Designing a minibinder against an Acer TF-B3 domain-containing protein

Target sequence: MAIFTKTLSSSDIERRLTIPGDCAAEFPPFHRDQHNEFNVKDDESGHQWIFRCARQSATNYGIVINSGWLQFARSKNLEVGDKIHFQKGLDHSTRAHHYRIGVTKKNRPNNSE

Starting binder sequence: HSESEKERNERIAAILIKILQMIYKIIDMLFDMLSESSSGRERRMLRRMINMLFNIANKFDKMIDKLRQ

Co-folded model of the target and the binder:
Amino acid sequence: MAIFTKTLSSSDIERRLTIPGDCAAEFPPFHRDQHNEFNVKDDESGHQWIFRCARQSATNYGIVINSGWLQFARSKNLEVGDKIHFQKGLDHSTRAHHYRIGVTKKNRPNNSE
Amino acid sequence: HSESEKERNERIAAILIKILQMIYKIIDMLFDMLSESSSGRERRMLRRMINMLFNIANKFDKMIDKLRQ
Repeated sequence: MAIFTKTLSSSDIERRLTIPGDCAAEFPPFHRDQHNEFNVKDDESGHQWIFRCARQSATNYGIVINSGWLQFARSKNLEVGDKIHFQKGLDHSTRAHHYRIGVTKKNRPNNSE
Repeated sequence: HSESEKERNERIAAILIKILQMIYKIIDMLFDMLSESSSGRERRMLRRMINMLFNIANKFDKMIDKLRQ
């Protein structure tokens, strides 16, 4: 299930990823805590990443991913203007919900061998 | 305004970004401590510290944006 697509801003590339507040319900619930973590699978490579995040109380309860994201972005050579795609699914082999992230590079192929 | 002021603001923003990343690393350490804690009092203190640091980080994030407007 697709959750959202975001075109990456300079702040997303430099510091942290913000998640639109209207998508927050699709992410693991915070319950009483203002922070959380979850696993994300790179849709292209299959590699697993751990993202840590917090609810952003001043901006309509959006989510900020502050750990794991920059490492992922650098590993994929993401730049301002590239797009990310978050998806949610059920992994029948593990019987657990999981998140997947895909990327779409602006006007440059990334299919070198 | 002058190119010198724009360059100064970018240098300040770069420093703030480094501080922000340090705050995020401290938050990661607090997450690790929280995952290992079994004391209710300690866990409440750790959660409050994490929240406070995220609020500070958000203020730094806004300051960086303002310098680059």

All structures and changes in binding described here are computed predictions, and none has been measured.

1. Q: What does Arg47Gln/Asp61Tyr do to the starting binder? A: The pair is expected to reduce affinity, so the starting design remains the parent, the best design so far. In its second helix, Arg47 forms a salt bridge with target Asp33, and Asp61 pairs with target Arg15 and Arg16. The variant cannot be placed reliably on the target. Lost charge pairing is a likely cause, but this round cannot divide the blame between the substitutions.

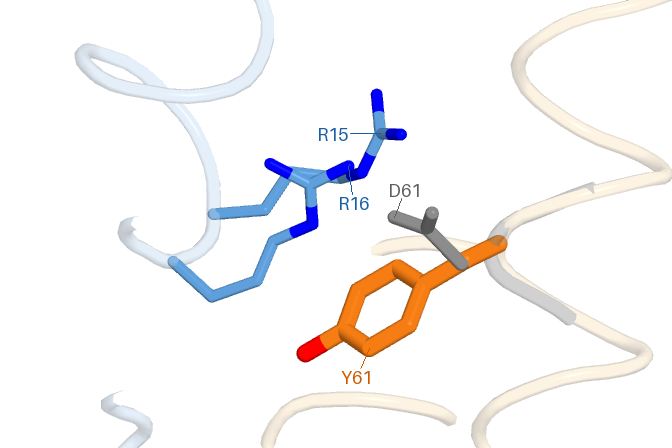
Asp61Tyr overlaid on the parent's pose, with the old side chain in gray, the new one in orange and target Arg15 and Arg16 in blue. Here and below, any dashes link polar atoms that lie close in one sampled model; a bond that most other predictions lack is treated as absent in the text.

2. Q: How does Asp61Leu fare? A: It scores below the parent and is dropped. Aspartate both rests against target Arg16 and offers a negative charge to that residue and Arg15. Leucine has a similar branched shape but no charge, and the prediction finds no dependable binding position. Nonpolar contact alone seems a poor replacement beside these arginines.

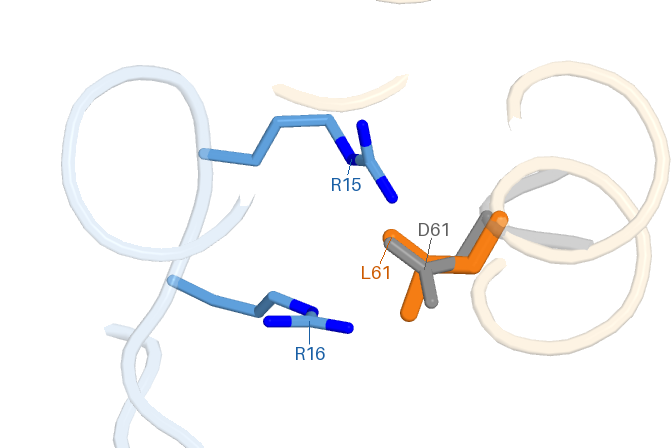
Asp61Leu laid onto the parent's pose, beside target Arg15 and Arg16.

3. Q: What follows from His1Pro/Phe31Tyr? A: This pair is expected to enhance affinity, and the variant becomes the parent. Phe31, in the binder's first helix, lies against target His35 and Arg52. Tyrosine keeps those contacts, reaches target Glu37 and adds a hydrogen bond to His35. Binder position 1, in a loop, makes no lasting contact before or after. The added hydroxyl is therefore the likelier cause, although this round does not isolate it.

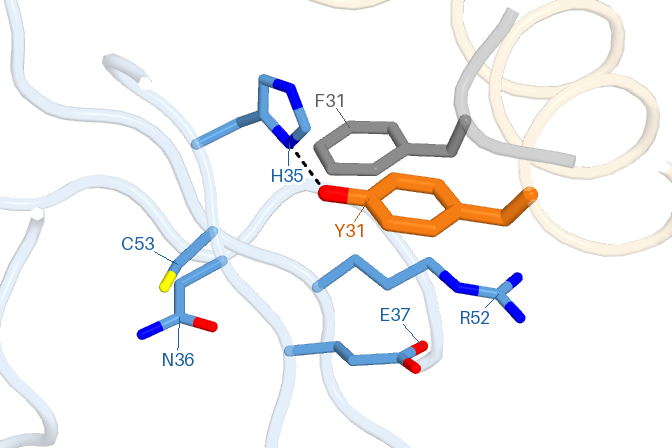
Phe31Tyr among target His35, Asn36, Glu37, Arg52 and Cys53.

4. Q: What is the effect of Asp65Gly? A: The variant scores far below the parent and is discarded. Asp65, on the binder's second helix, makes a salt bridge with target Arg15; with glycine, the modelled complex becomes uncertain. Removing the carboxylate probably deprives that arginine of a useful partner, and glycine's flexibility may also loosen the helix.

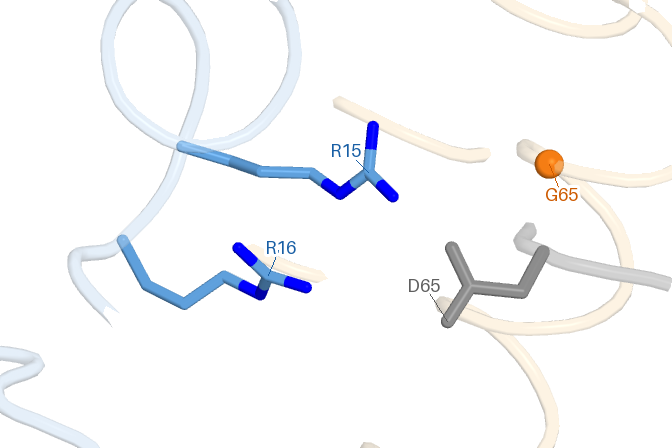
Asp65Gly with target Arg15 and Arg16.

5. Q: How does Tyr24His/Ile64Asn compare with the parent? A: It is expected to reduce affinity sharply, and neither substitution is kept. In the parent, Tyr24 on the first helix contacts target Asn66, while Ile64 on the second leans on target Arg15. No trustworthy arrangement emerges for the variant. Polar asparagine may cover the arginine's hydrocarbon stem less well than isoleucine, but the histidine could also be responsible.

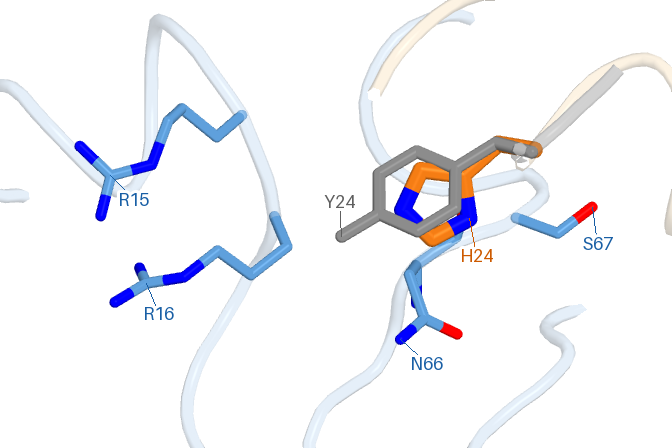
Tyr24His superimposed on the parent's pose, near target Arg15, Arg16, Asn66 and Ser67.

6. Q: What happens with Asn58Leu? A: It scores below the parent, which stays in place. Asn58, in the binder's second helix, only grazes target Gln56 and Ser57. Leucine settles against Gln56, and binder Phe54 gains contact with target Cys53. These added contacts do not explain the decline, though a nonpolar side chain may be ill suited to this polar target loop.

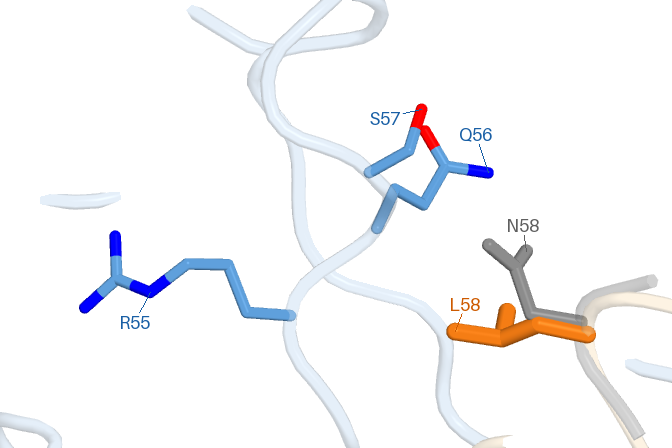
Asn58Leu next to target Arg55, Gln56 and Ser57.

7. Q: Does Gln21Glu change the prediction? A: Predicted affinity is essentially unchanged, and the parent is retained. Gln21, on the binder's first helix, hydrogen bonds to the backbone of target Arg15, whereas glutamate finds no consistent partner. Elsewhere, binder Ile17 meets target Glu14, binder Phe54 meets target Cys53, and binder Asn58 hydrogen bonds to the backbone of target Arg55. These gains may offset the loss, or the original bond may matter little.

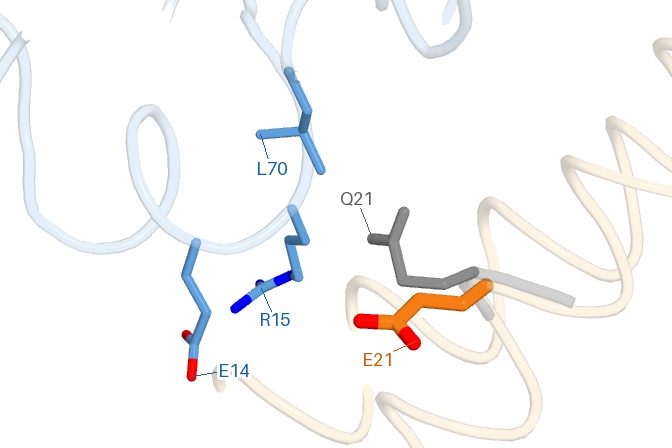
Gln21Glu with target Glu14, Arg15 and Leu70.

8. Q: Where does Ile17Ser/Arg68His stand? A: It scores about level with the parent and is not carried forward. Binder Ile17 lies against target Arg15, and binder Arg68 pairs with target Glu14 while sitting near Arg15's like charge. Both replacements merely brush Arg15, and binder Leu20 loses its contact there. Meanwhile, binder Asn58 gains hydrogen bonds to the target backbone at Arg55 and Gln56, and binder Asp65 gains a salt bridge to target Arg16. These additions, with less repulsion, may balance the losses.

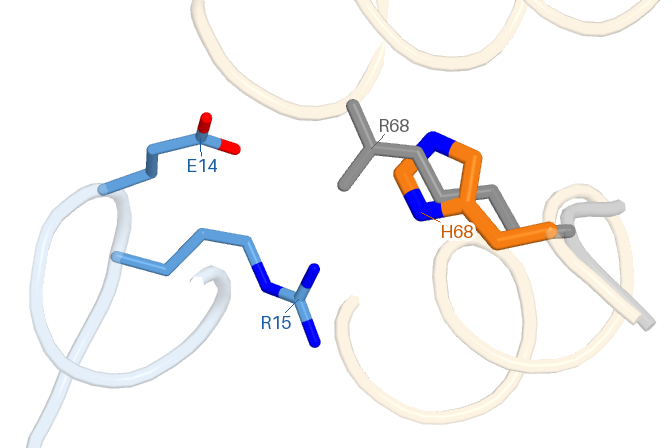
Arg68His beside target Glu14 and Arg15.

9. Q: What comes of Asn58Ser/Asp61His? A: A large reduction in affinity is expected, so the parent stands. Binder Asn58 has only glancing contact with target Gln56 and Ser57, whereas binder Asp61 bridges to target Arg15 and Arg16. The variant's placement is unresolved. Histidine cannot supply the negative charge, which makes it the stronger suspect given round 2, though serine may contribute.

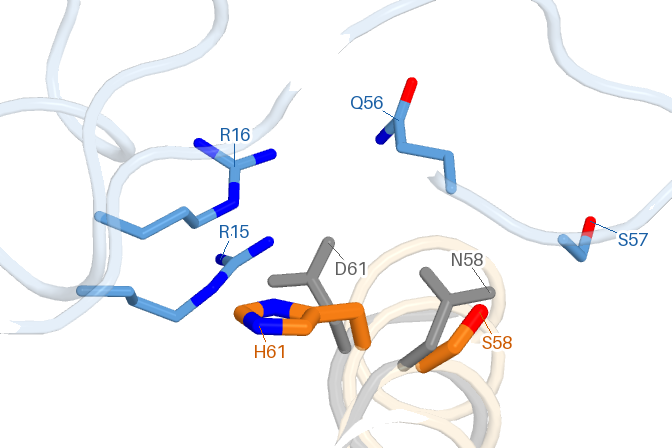
Asn58Ser/Asp61His overlaid on the parent's pose, with target Arg15, Arg16, Gln56 and Ser57.

10. Q: How does Asp61Tyr fare on its own? A: It scores far below the parent and is rejected. A bulky neutral ring replaces the carboxylate that pairs with target Arg15 and Arg16, and no convincing complex is predicted. Unlike round 1, this round leaves binder Arg47 intact, so the substitution at 61 is enough to do harm. The shared trend with leucine, histidine and tyrosine suggests a need for negative charge here.

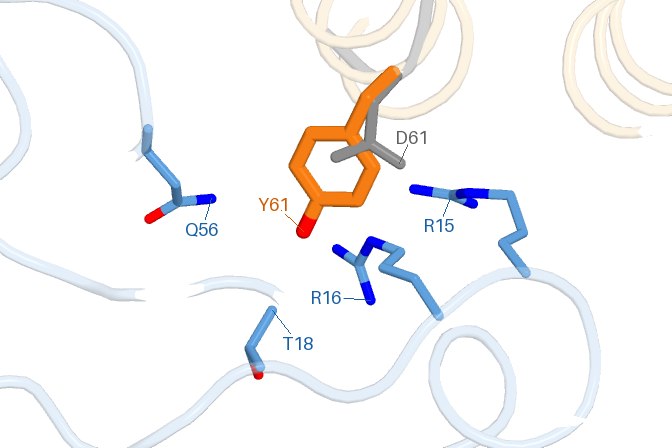
Asp61Tyr laid onto the parent's pose, near target Arg15, Arg16, Thr18 and Gln56.

11. Q: What does Asn51Glu do? A: It is expected to reduce affinity greatly and is set aside. Asn51, on the binder's second helix, only skims target Gln34 and His35, yet the glutamate variant has no well-defined position on the target. Such light contacts do not explain so large a drop. The longer, charged side chain might be crowded, or repelled by target Asp33, but that is conjecture.

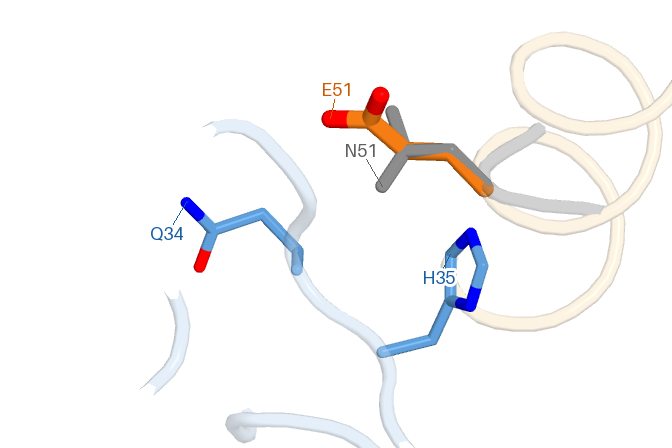
Asn51Glu superimposed on the parent's pose, beside target Gln34 and His35.

12. Q: What is the result of Tyr24Thr? A: The variant scores above the parent and takes its place. On the binder's first helix, tyrosine's contact with target Asn66 gives way to threonine's with Ser67. Binder Phe54 gains contact with target Arg52 and Cys53, binder Ile17 shifts from target Arg15 to Glu14, and binder Tyr31 loses its packing against target His35. Removing the large ring may let the surrounding side chains settle more favorably.

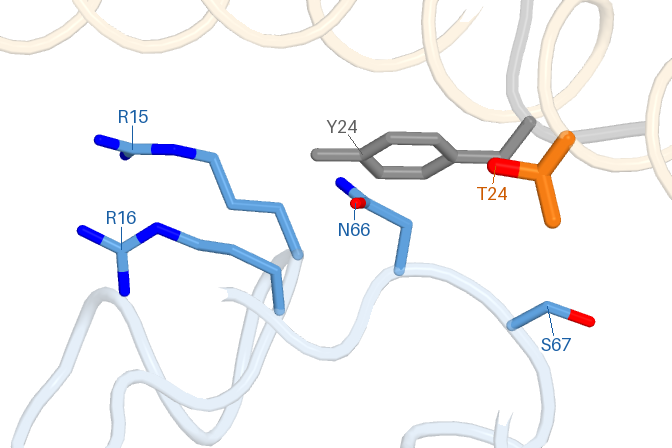
Tyr24Thr among target Arg15, Arg16, Asn66 and Ser67.

13. Q: How does the design respond to Leu20Glu/Phe54Ala? A: Expected affinity falls steeply, and the pair is dropped. In the parent, Leu20 hardly reaches target Arg15, but Phe54 on the second helix nestles among target His35, Arg52, Cys53, Ala54 and Asn66. The variant cannot be positioned with any certainty. Alanine's methyl group would leave much of that strand surface uncovered, a plausible cause, although the glutamate's share is unknown.

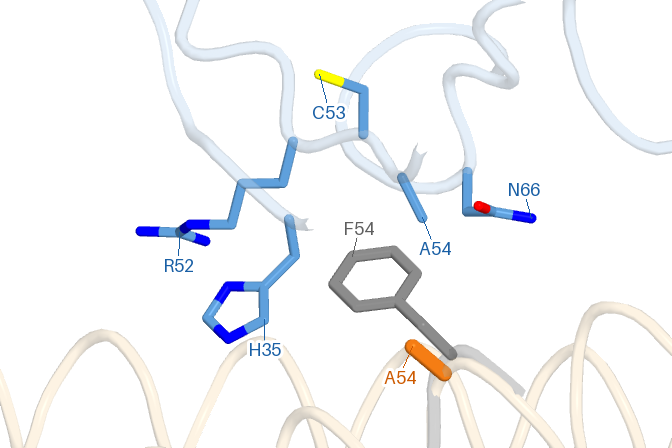
Phe54Ala overlaid on the parent's pose, with target His35, Arg52, Cys53, Ala54 and Asn66.

14. Q: What happens with Thr24Gln? A: It is expected to enhance affinity, and this variant is the new parent. Where threonine touches target Ser67, glutamine lies against target Asn66 and hydrogen bonds to both that residue and the backbone of target Arg15. Binder Asn58 also gains a hydrogen bond to the backbone of target Gln56. A flexible side chain ending in an amide appears to reach polar partners that threonine is too short to engage.

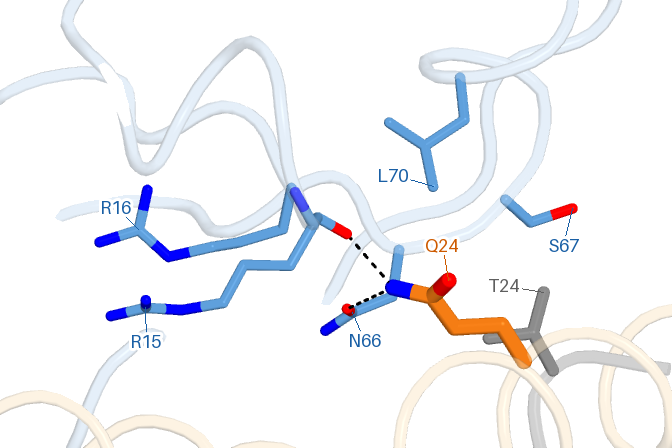
Thr24Gln with target Arg15, Arg16, Asn66, Ser67 and Leu70.

15. Q: Where does Asp65Trp leave the design? A: Scoring far below the parent, it is not adopted. Tryptophan cannot reproduce aspartate's salt bridge to target Arg15, and the binding geometry becomes doubtful. Since tiny glycine and bulky tryptophan both do badly at this binder position, the missing negative charge is the simplest shared explanation.

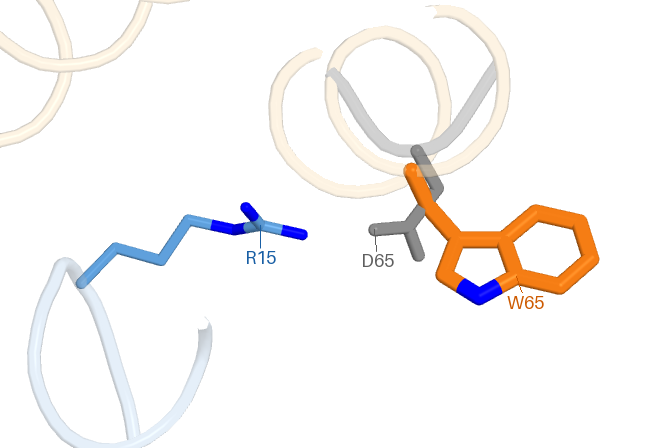
Asp65Trp laid onto the parent's pose, beside target Arg15.

16. Q: What is the effect of Phe54Tyr? A: It is expected to reduce affinity substantially, so phenylalanine stays. The new ring still meets target His35, Ala54 and Asn66 but no longer Arg52 or Cys53. Binder Gln24 loses its hydrogen bond to target Asn66, and a salt bridge gained between binder Asp32 and target Arg52 does not compensate. The site seems to accommodate a plain ring but not an added hydroxyl.

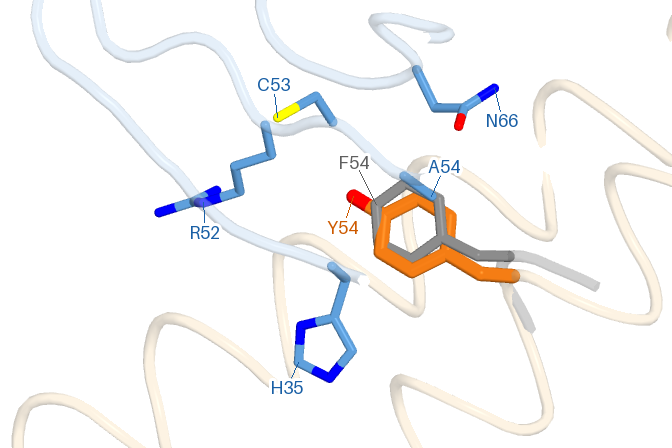
Phe54Tyr among target His35, Arg52, Cys53, Ala54 and Asn66.

17. Q: How does the combination Phe54Tyr/Arg68His fare? A: It scores far below the parent and is discarded. Tyrosine again loses target Arg52 and Cys53, while histidine gives up the salt bridge to target Glu14 and makes only faint contact with Glu14 and Arg15. Binder Gln24 loses its hydrogen bonds, and binder Leu20 parts from target Arg15. New links from binder Tyr31 to the target's Asn36 backbone and from binder Asp32 to target Arg52 bring no rescue. Round 16 suggests that Phe54Tyr alone could account for the drop.

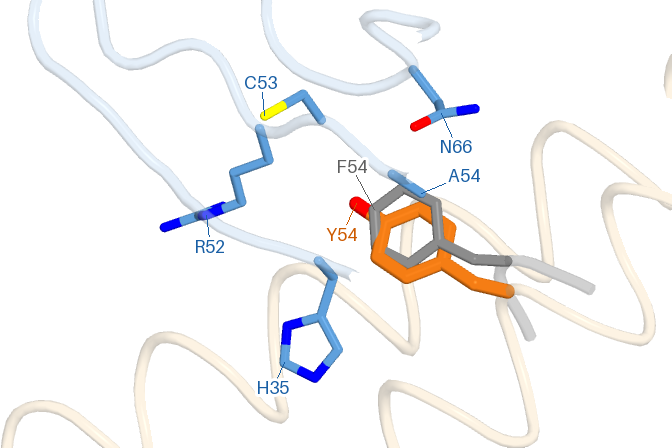
Phe54Tyr in the combined variant, with target His35, Arg52, Cys53, Ala54 and Asn66.

18. Q: What does the reversion Tyr31Phe do? A: It scores below the parent, so tyrosine is kept. Phenylalanine still rests on target His35 and Arg52 but lacks the hydrogen bond to His35 and the contact with Glu37. The backbone of binder Arg47 also loses a hydrogen bond to His35, while binder Asn51 gains one. With binder Pro1 unchanged, this comparison isolates the hydroxyl and supports its proposed benefit in round 3.

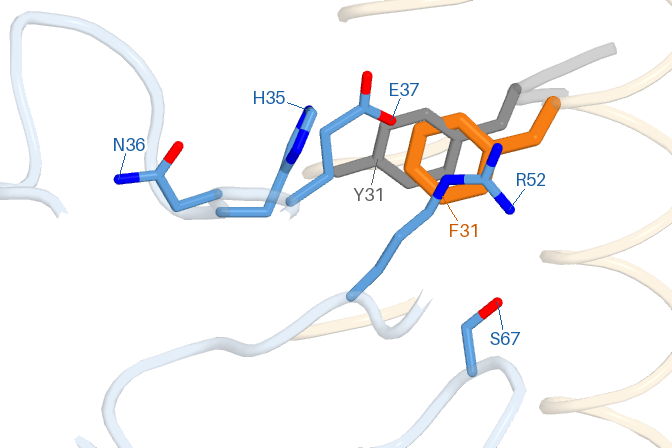
Tyr31Phe beside target His35, Asn36, Glu37, Arg52 and Ser67.

The best design overall comes from round 14. It carries His1Pro/Tyr24Gln/Phe31Tyr, scores far above the starting binder and has a confidently predicted interface.

Final binder sequence: PSESEKERNERIAAILIKILQMIQKIIDMLYDMLSESSSGRERRMLRRMINMLFNIANKFDKMIDKLRQ

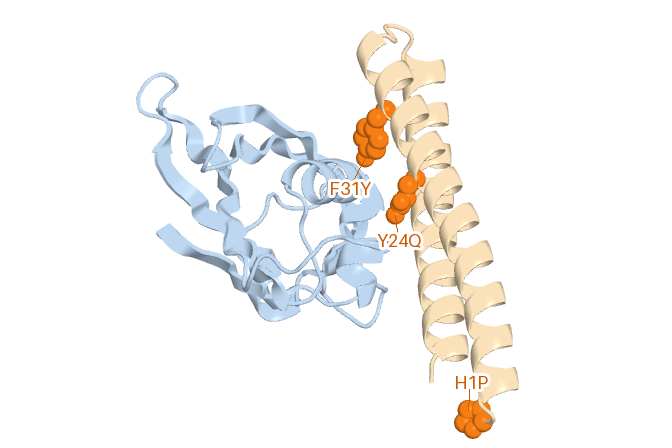
The whole final complex, with the target in pale blue, the binder in pale orange and the side chains changed by His1Pro/Tyr24Gln/Phe31Tyr as orange spheres.

For this target, the predictions favor a binder that sets negative charges against the loop residues Arg15 and Arg16. Binder Asp61 and Asp65 supply them, while Leu20 and Ile64 add nonpolar contact with target Arg15. Over the target's strands, the preference is for a plain aromatic ring at binder position 54, a hydrogen-bonding tyrosine at 31 and a glutamine at 24 that spans target Asn66 and the Arg15 backbone. The final model also pairs binder Asp28 with target Arg52 and binder Arg47 with target Asp33, although neither position is tested alone.

The predictions argue against uncharged replacements at binder positions 61 and 65, tyrosine at 54, glutamate at 51 and leucine at 58. Alanine at 54 is also suspect, though it is tried only in a pair. Gln21Glu and Ile17Ser/Arg68His are tolerated without benefit. Added polar groups seem to be favored where they find a partner without disturbing the packing: the same hydroxyl is expected to enhance affinity at binder position 31 and to reduce it sharply at 54.